Biochemist: How does a binder grip a surface where small hydrophobic patches lie among charged side chains? That is the problem at this site on RidA, an enamine deaminase from Betaproteobacteria.

The target sequence is: MKIERFDANERMCDMVATGQLVFVSGQVPDTLDATIEQQTNEVLRKLDVMLARAGTDKSRLLTTTIYLSDFRHYAGLNSAWDQWVDKRSPPARDCFKLELANPGWKVEIVATAVRPSYAL

The starting 90-residue minibinder is: SKSIQKDTRLLIASYKKALAKLKASEDEDEQEDLKIILGIFARVANEVVAELAAKDGPNDPVTVELKKQIDAVVAEGKAAIAKKEAENNQ

Here is the predicted structure of the unmutated complex.
Amino acid sequence: MKIERFDANERMCDMVATGQLVFVSGQVPDTLDATIEQQTNEVLRKLDVMLARAGTDKSRLLTTTIYLSDFRHYAGLNSAWDQWVDKRSPPARDCFKLELANPGWKVEIVATAVRPSYAL
Amino acid sequence: SKSIQKDTRLLIASYKKALAKLKASEDEDEQEDLKIILGIFARVANEVVAELAAKDGPNDPVTVELKKQIDAVVAEGKAAIAKKEAENNQ
Repeated sequence: MKIERFDANERMCDMVATGQLVFVSGQVPDTLDATIEQQTNEVLRKLDVMLARAGTDKSRLLTTTIYLSDFRHYAGLNSAWDQWVDKRSPPARDCFKLELANPGWKVEIVATAVRPSYAL
Repeated sequence: SKSIQKDTRLLIASYKKALAKLKASEDEDEQEDLKIILGIFARVANEVVAELAAKDGPNDPVTVELKKQIDAVVAEGKAAIAKKEAENNQ
């Protein structure tokens, strides 16, 4: 069984893939003083890029786990999410409130997906 | 903006890697999966560079160069796909 690791250092990597399974580490926003909508859009773009690098896209998501720093962000999160999500193939989604590692982050998204195995 | 530039460069590199696999492949099932993957890279790369152009301006020199690189690698990809399809039809 071969494990592919993306952007690895001594401590961690940003994504791993094995066979058809893809595991994406928590994606976080770049702009700390942005609205929840803007931060979610940044995170979702980064997720699109990570999925593409694994040879898949958002139509093949399995799970998404969303962490919010404050549940008052829930409506703004969904405003951005509903514009982005593949409505024909939505992921199994969970959303939790917790203190994130950087106080400027309003949102972090962890994801899993499947990809074509024969090409990889 | 630098984050978007980095993402664009990663997608271009990923396209080139998948393209090399397509050119070397003799397995038609693998070739079909690689064609799908190349399409995904091209679509996402074009979306990301459009976001970069909106943020940095359409005439930003880095944005223009990255768009050129995307167009070049996608053109190479289309040619490689056409060649594989011609070979498989002989």

Structural biologist: Binder helices 1 and 2 face a target helix spanning R45 to R53, the following loop, and the tail from P116 to L120. Every structure and binding effect here is a model's prediction, not a measurement.

Biochemist: Each mutant is compared with the baseline, the best design so far. What does D7Q/D33Y do?

Structural biologist: It comes out about level in silico, so the baseline stays. On helix 1, Q7 trades a salt bridge with target R45 for packing against target R45 and K46. On helix 2, Y33 keeps target P116 and exchanges A119 for S117 and Y118. New packing may offset the lost charge pair.

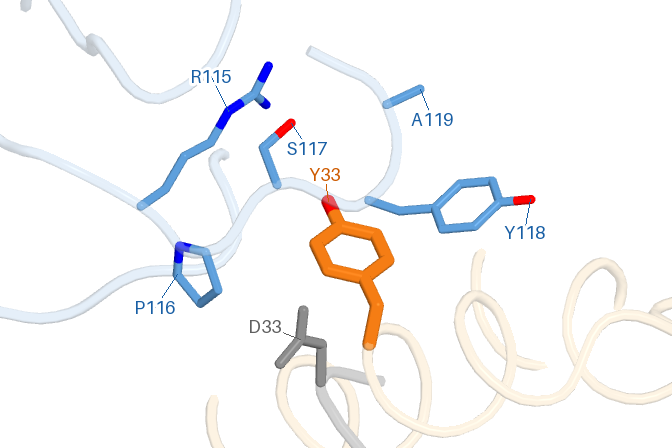
D33Y beside target R115 through A119, with the old side chain gray, the new one orange and target residues blue. These views use one predicted model apiece and draw its polar contacts as dashes; the description keeps to bonds found in a majority of the models.

Biochemist: And K21L/D33V?

Structural biologist: That is a poorer predicted binder. Binder K21 grazes target A119 and L120, whereas leucine finds no lasting partner. V33 keeps target P116 and swaps A119 for Y118. Either lost charge could be responsible.

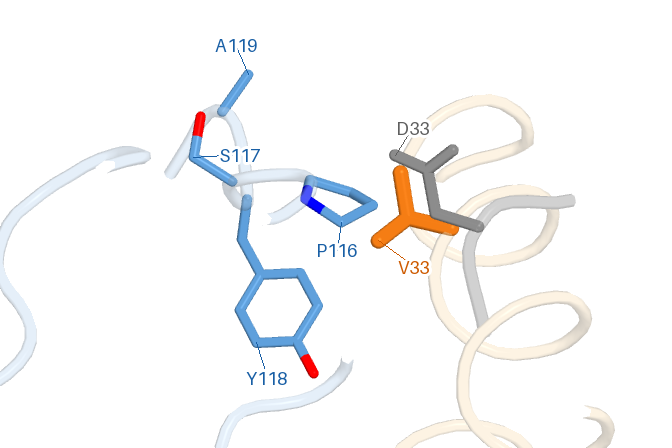
D33V with target P116, S117, Y118 and A119.

Biochemist: What about I36E/V49L, both in helix 2?

Structural biologist: The calculation favors it, and both edits enter the baseline. I36 only brushes target R60, while glutamate forms a salt bridge with it, plausibly explaining the gain. Binder position 49 has no consistent target contact either way, though an indirect contribution remains possible.

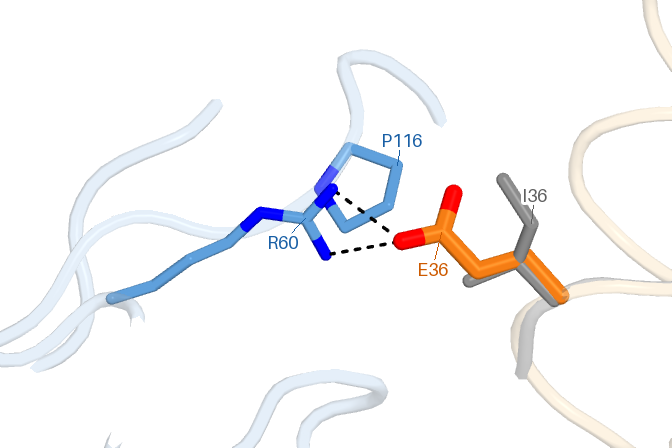
I36E with target R60 and P116.

Biochemist: How does K21E/E36I fare?

Structural biologist: It underperforms badly in silico. Binder position 21 switches its hydrogen bond from the target's L120 backbone to Y118, and restoring I36 removes the bridge to target R60. I suspect the missing bridge, although the edits are not separated here.

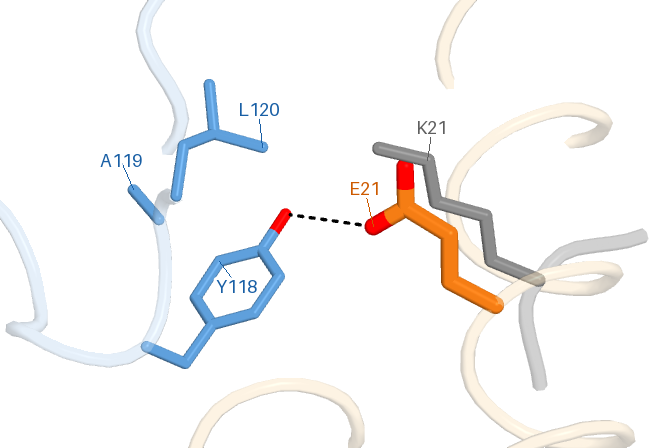
K21E with target Y118, A119 and L120.

Biochemist: What happens with A13P, in helix 1?

Structural biologist: It is a better predicted binder and is carried forward. Neither alanine nor proline holds a target contact, but binder K17 now rests against target L120. Proline usually disturbs helices and might adjust this one's shape; the contacts offer no firm explanation.

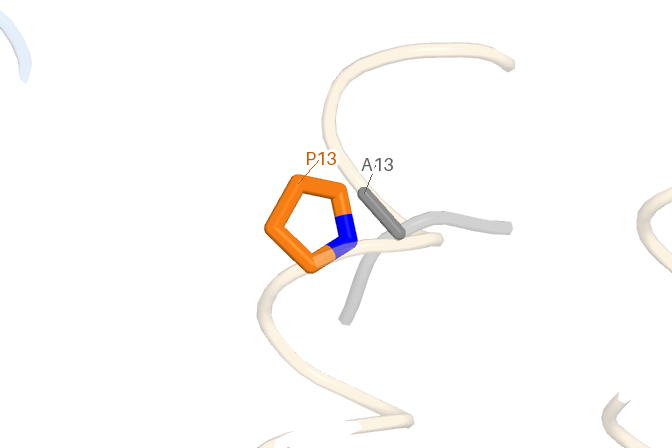
A13P, with no target residue near enough to draw.

Biochemist: And E36P/R43E?

Structural biologist: The calculation strongly disfavors it. In the baseline, E36 pairs with target R60 and R43 with target D57. The mutant cannot be placed reliably, so I can only infer that proline removes one salt bridge and strains helix 2, while E43 turns the other into repulsion.

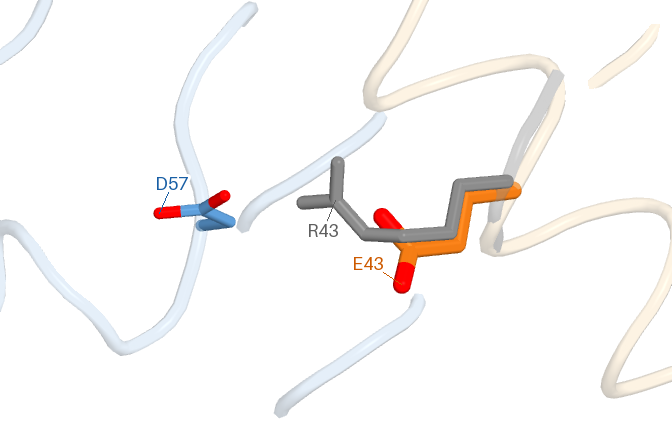
R43E with target D57, the mutant laid onto the earlier design's pose.

Biochemist: What comes of L11E/I37T?

Structural biologist: A far poorer predicted binder, with no dependable binding arrangement. Baseline L11 lies against target V49, and I37 against target G55, P116 and A119. Both edits add polarity, and burying a carboxylate against valine may be especially costly.

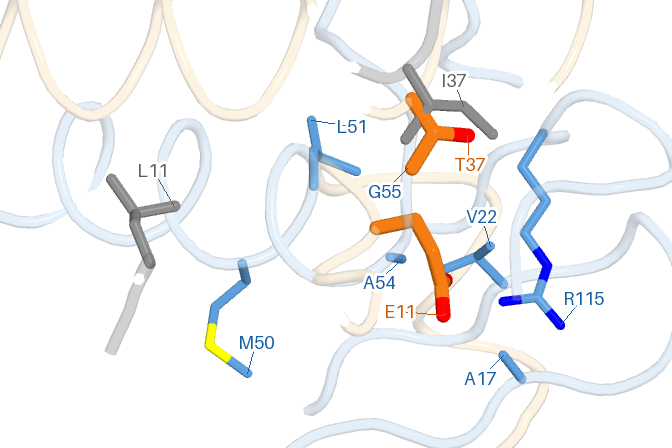
L11E/I37T laid onto the earlier design's pose, with target residues including M50, L51, A54 and G55.

Biochemist: How about D7W/V44L?

Structural biologist: It underperforms in silico by a wide margin. W7 touches target K46 and V49 but gives up the bridge to R45. L44 keeps target D48 and V49 while losing A52, and binder R43 parts from target D57. The added bulk may keep the helices from seating closely.

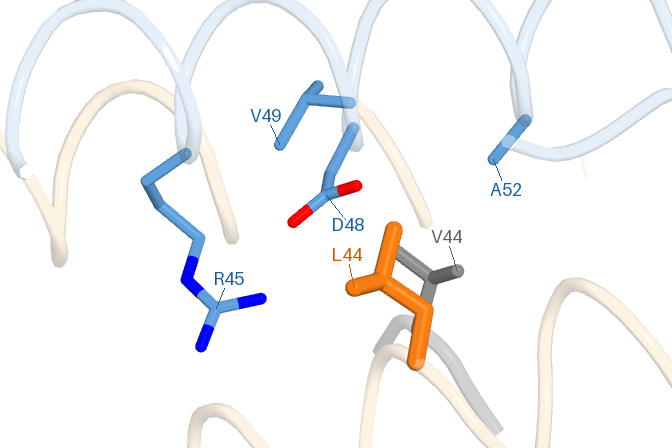
V44L with target R45, D48, V49 and A52.

Biochemist: And D7Y/E30D?

Structural biologist: This pair is disfavored by the calculation. Y7 meets target K46, V49 and M50, again without the R45 bridge, while the shortened acid at binder position 30 still touches target Y118. Binder I4 and L11 gain contacts, but K17 and I37 lose some with the target's tail. Extra packing apparently does not cover the losses.

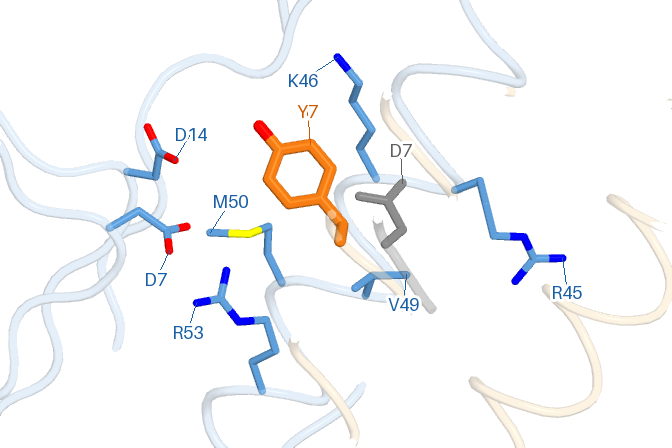
D7Y with target residues including R45, K46, V49 and M50.

Biochemist: What does E51D do in helix 2?

Structural biologist: It makes a poorer predicted binder. E51 both packs against target R45 and pairs with its charge. Aspartate, one methylene shorter, keeps only the salt bridge, and binder D7 loses its own bridge to that arginine. Reach seems to matter as well as charge.

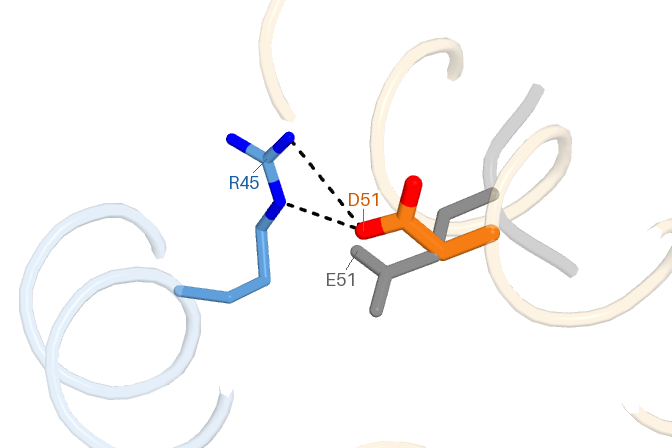
E51D with target R45.

Biochemist: Where does I37E/I40V land?

Structural biologist: It underperforms the baseline in silico. E37 keeps target G55 and hydrogen-bonds to Y118, but leaves P116 and A119. I40 spans target A52, T56 and D57, whereas valine reaches only D57. Binder R43 also loses its salt bridge, so a looser hold on this loop may be the cost.

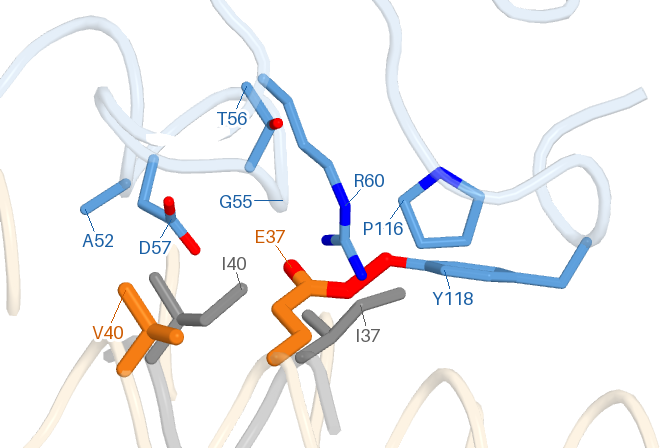
I37E/I40V with target residues including A52, G55, T56, D57 and Y118.

Biochemist: What about K21E/F41L?

Structural biologist: That mutant outperforms in silico and becomes the baseline. Binder position 21 exchanges packing on target L120 for a hydrogen bond to Y118. L41 keeps target A52 but releases R53, which binder S14 now meets, while binder L34 and I37 gain target Y118. Since K21E also appears in a strongly disfavored mutant, a better fit of the smaller leucine is a tempting but unproven explanation.

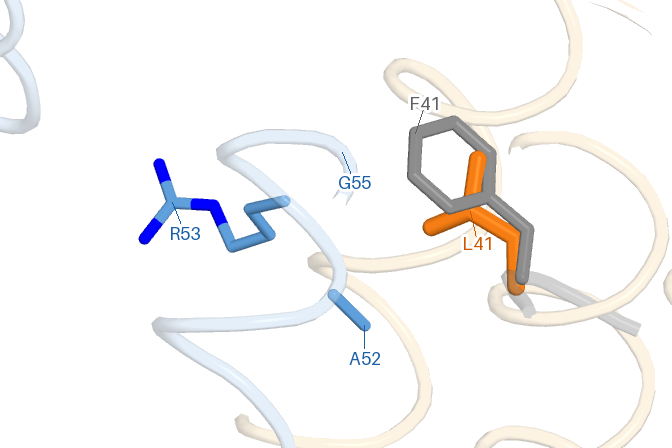
F41L with target A52, R53 and G55.

Biochemist: And D7F/D33F?

Structural biologist: It is heavily disfavored by the calculation. F7 forfeits the bridge to target R45. F33 loses aspartate's hydrogen bond to the target's Y118 backbone and spreads onto G55, T56 and D57. The binder shifts, bringing its E36 near target D57, where like charges probably repel.

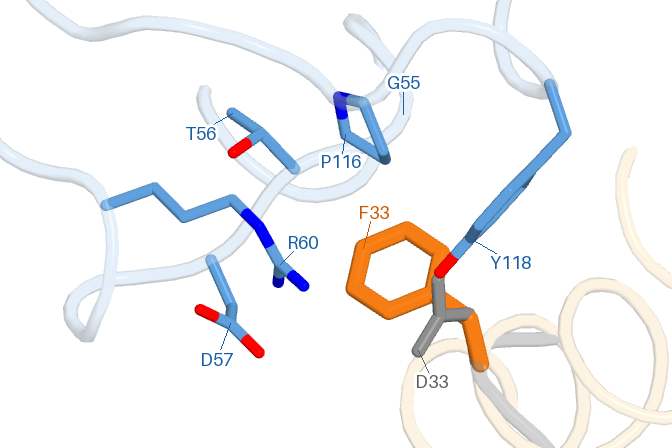
D33F with target G55, T56, D57, R60, P116 and Y118, the old binder laid onto the new pose.

Biochemist: How does E47T compare?

Structural biologist: It is a much poorer predicted binder. E47 on helix 2 sits near target D48, so removing its charge might be expected to help, yet the mutant has no trustworthy placement. The contacts do not explain this.

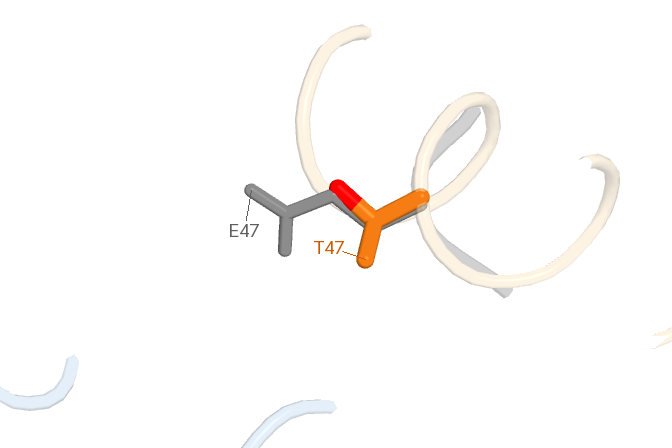
E47T laid onto the earlier design's pose, with no target residue near enough to draw.

Biochemist: What does I37T do alone?

Structural biologist: The prediction is essentially unchanged, and the baseline keeps isoleucine. Threonine retains target G55 but not P116 or Y118. Elsewhere, binder E21 loses its hydrogen bond, and binder K6 pairs with target D30 while nearing positively charged K46. This tolerance suggests L11E is the main liability in L11E/I37T, though the backgrounds differ.

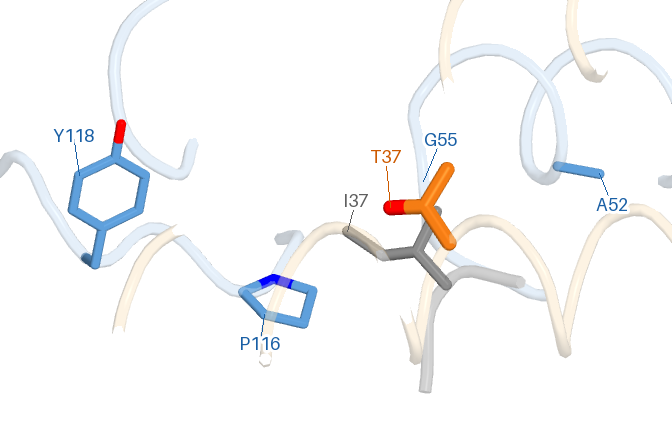
I37T with target A52, G55, P116 and Y118.

Biochemist: And E21K/I37T?

Structural biologist: The calculation favors this combination, and both edits are kept. K21 returns to target L120, giving up the hydrogen bond to Y118. T37 touches target G55 and hydrogen-bonds to the A119 backbone, while binder D29 gains target Y118. With I37T alone about neutral, lysine appears to make the difference, at least alongside threonine.

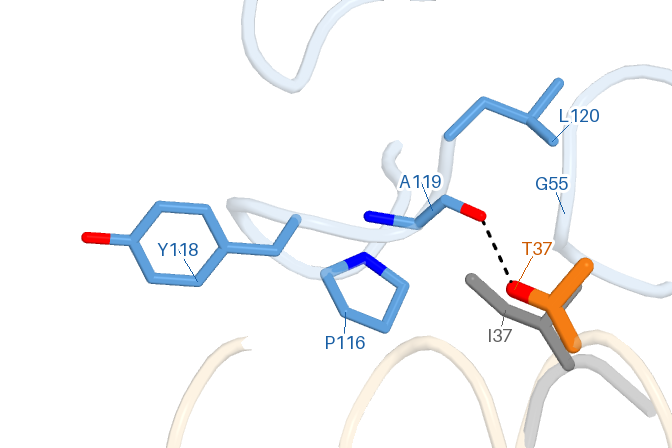
I37T with target G55, P116, Y118, A119 and L120.

Biochemist: Which design is best overall?

Structural biologist: That one, a far better predicted binder than the start, with a confidently modelled interface. It carries A13P/I36E/I37T/F41L/V49L, with K21 restored.

Its sequence is: SKSIQKDTRLLIPSYKKALAKLKASEDEDEQEDLKETLGILARVANEVLAELAAKDGPNDPVTVELKKQIDAVVAEGKAAIAKKEAENNQ

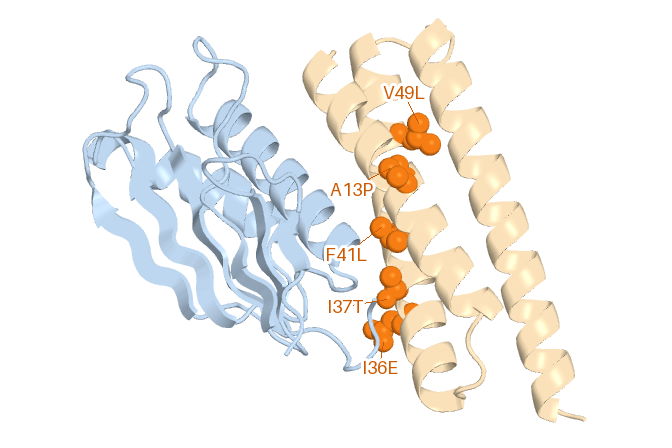
The final complex, with the target pale blue, the binder pale orange and side chains differing from the start as orange spheres.

Biochemist: So what does this target want from a binder?

Structural biologist: The predictions favor an aliphatic center bordered by complementary charges. Binder L10, L11, I40, L41 and V44 cover the patch around target V49 and A52. Around them, binder D7 and the long acid E51 engage target R45, binder E36 meets target R60, and binder R43 meets target D57. Along the target's tail, they favor binder K21 for packing, with D33 and T37 hydrogen-bonding to backbone. They also favor binder P13 and E47, for unclear reasons.

They disfavor shortening binder E51, as well as mutants with aromatics at position 7, an acid at 11, extra bulk at 44 or broken charge pairs at 36 and 43, although those latter warnings rest on paired edits.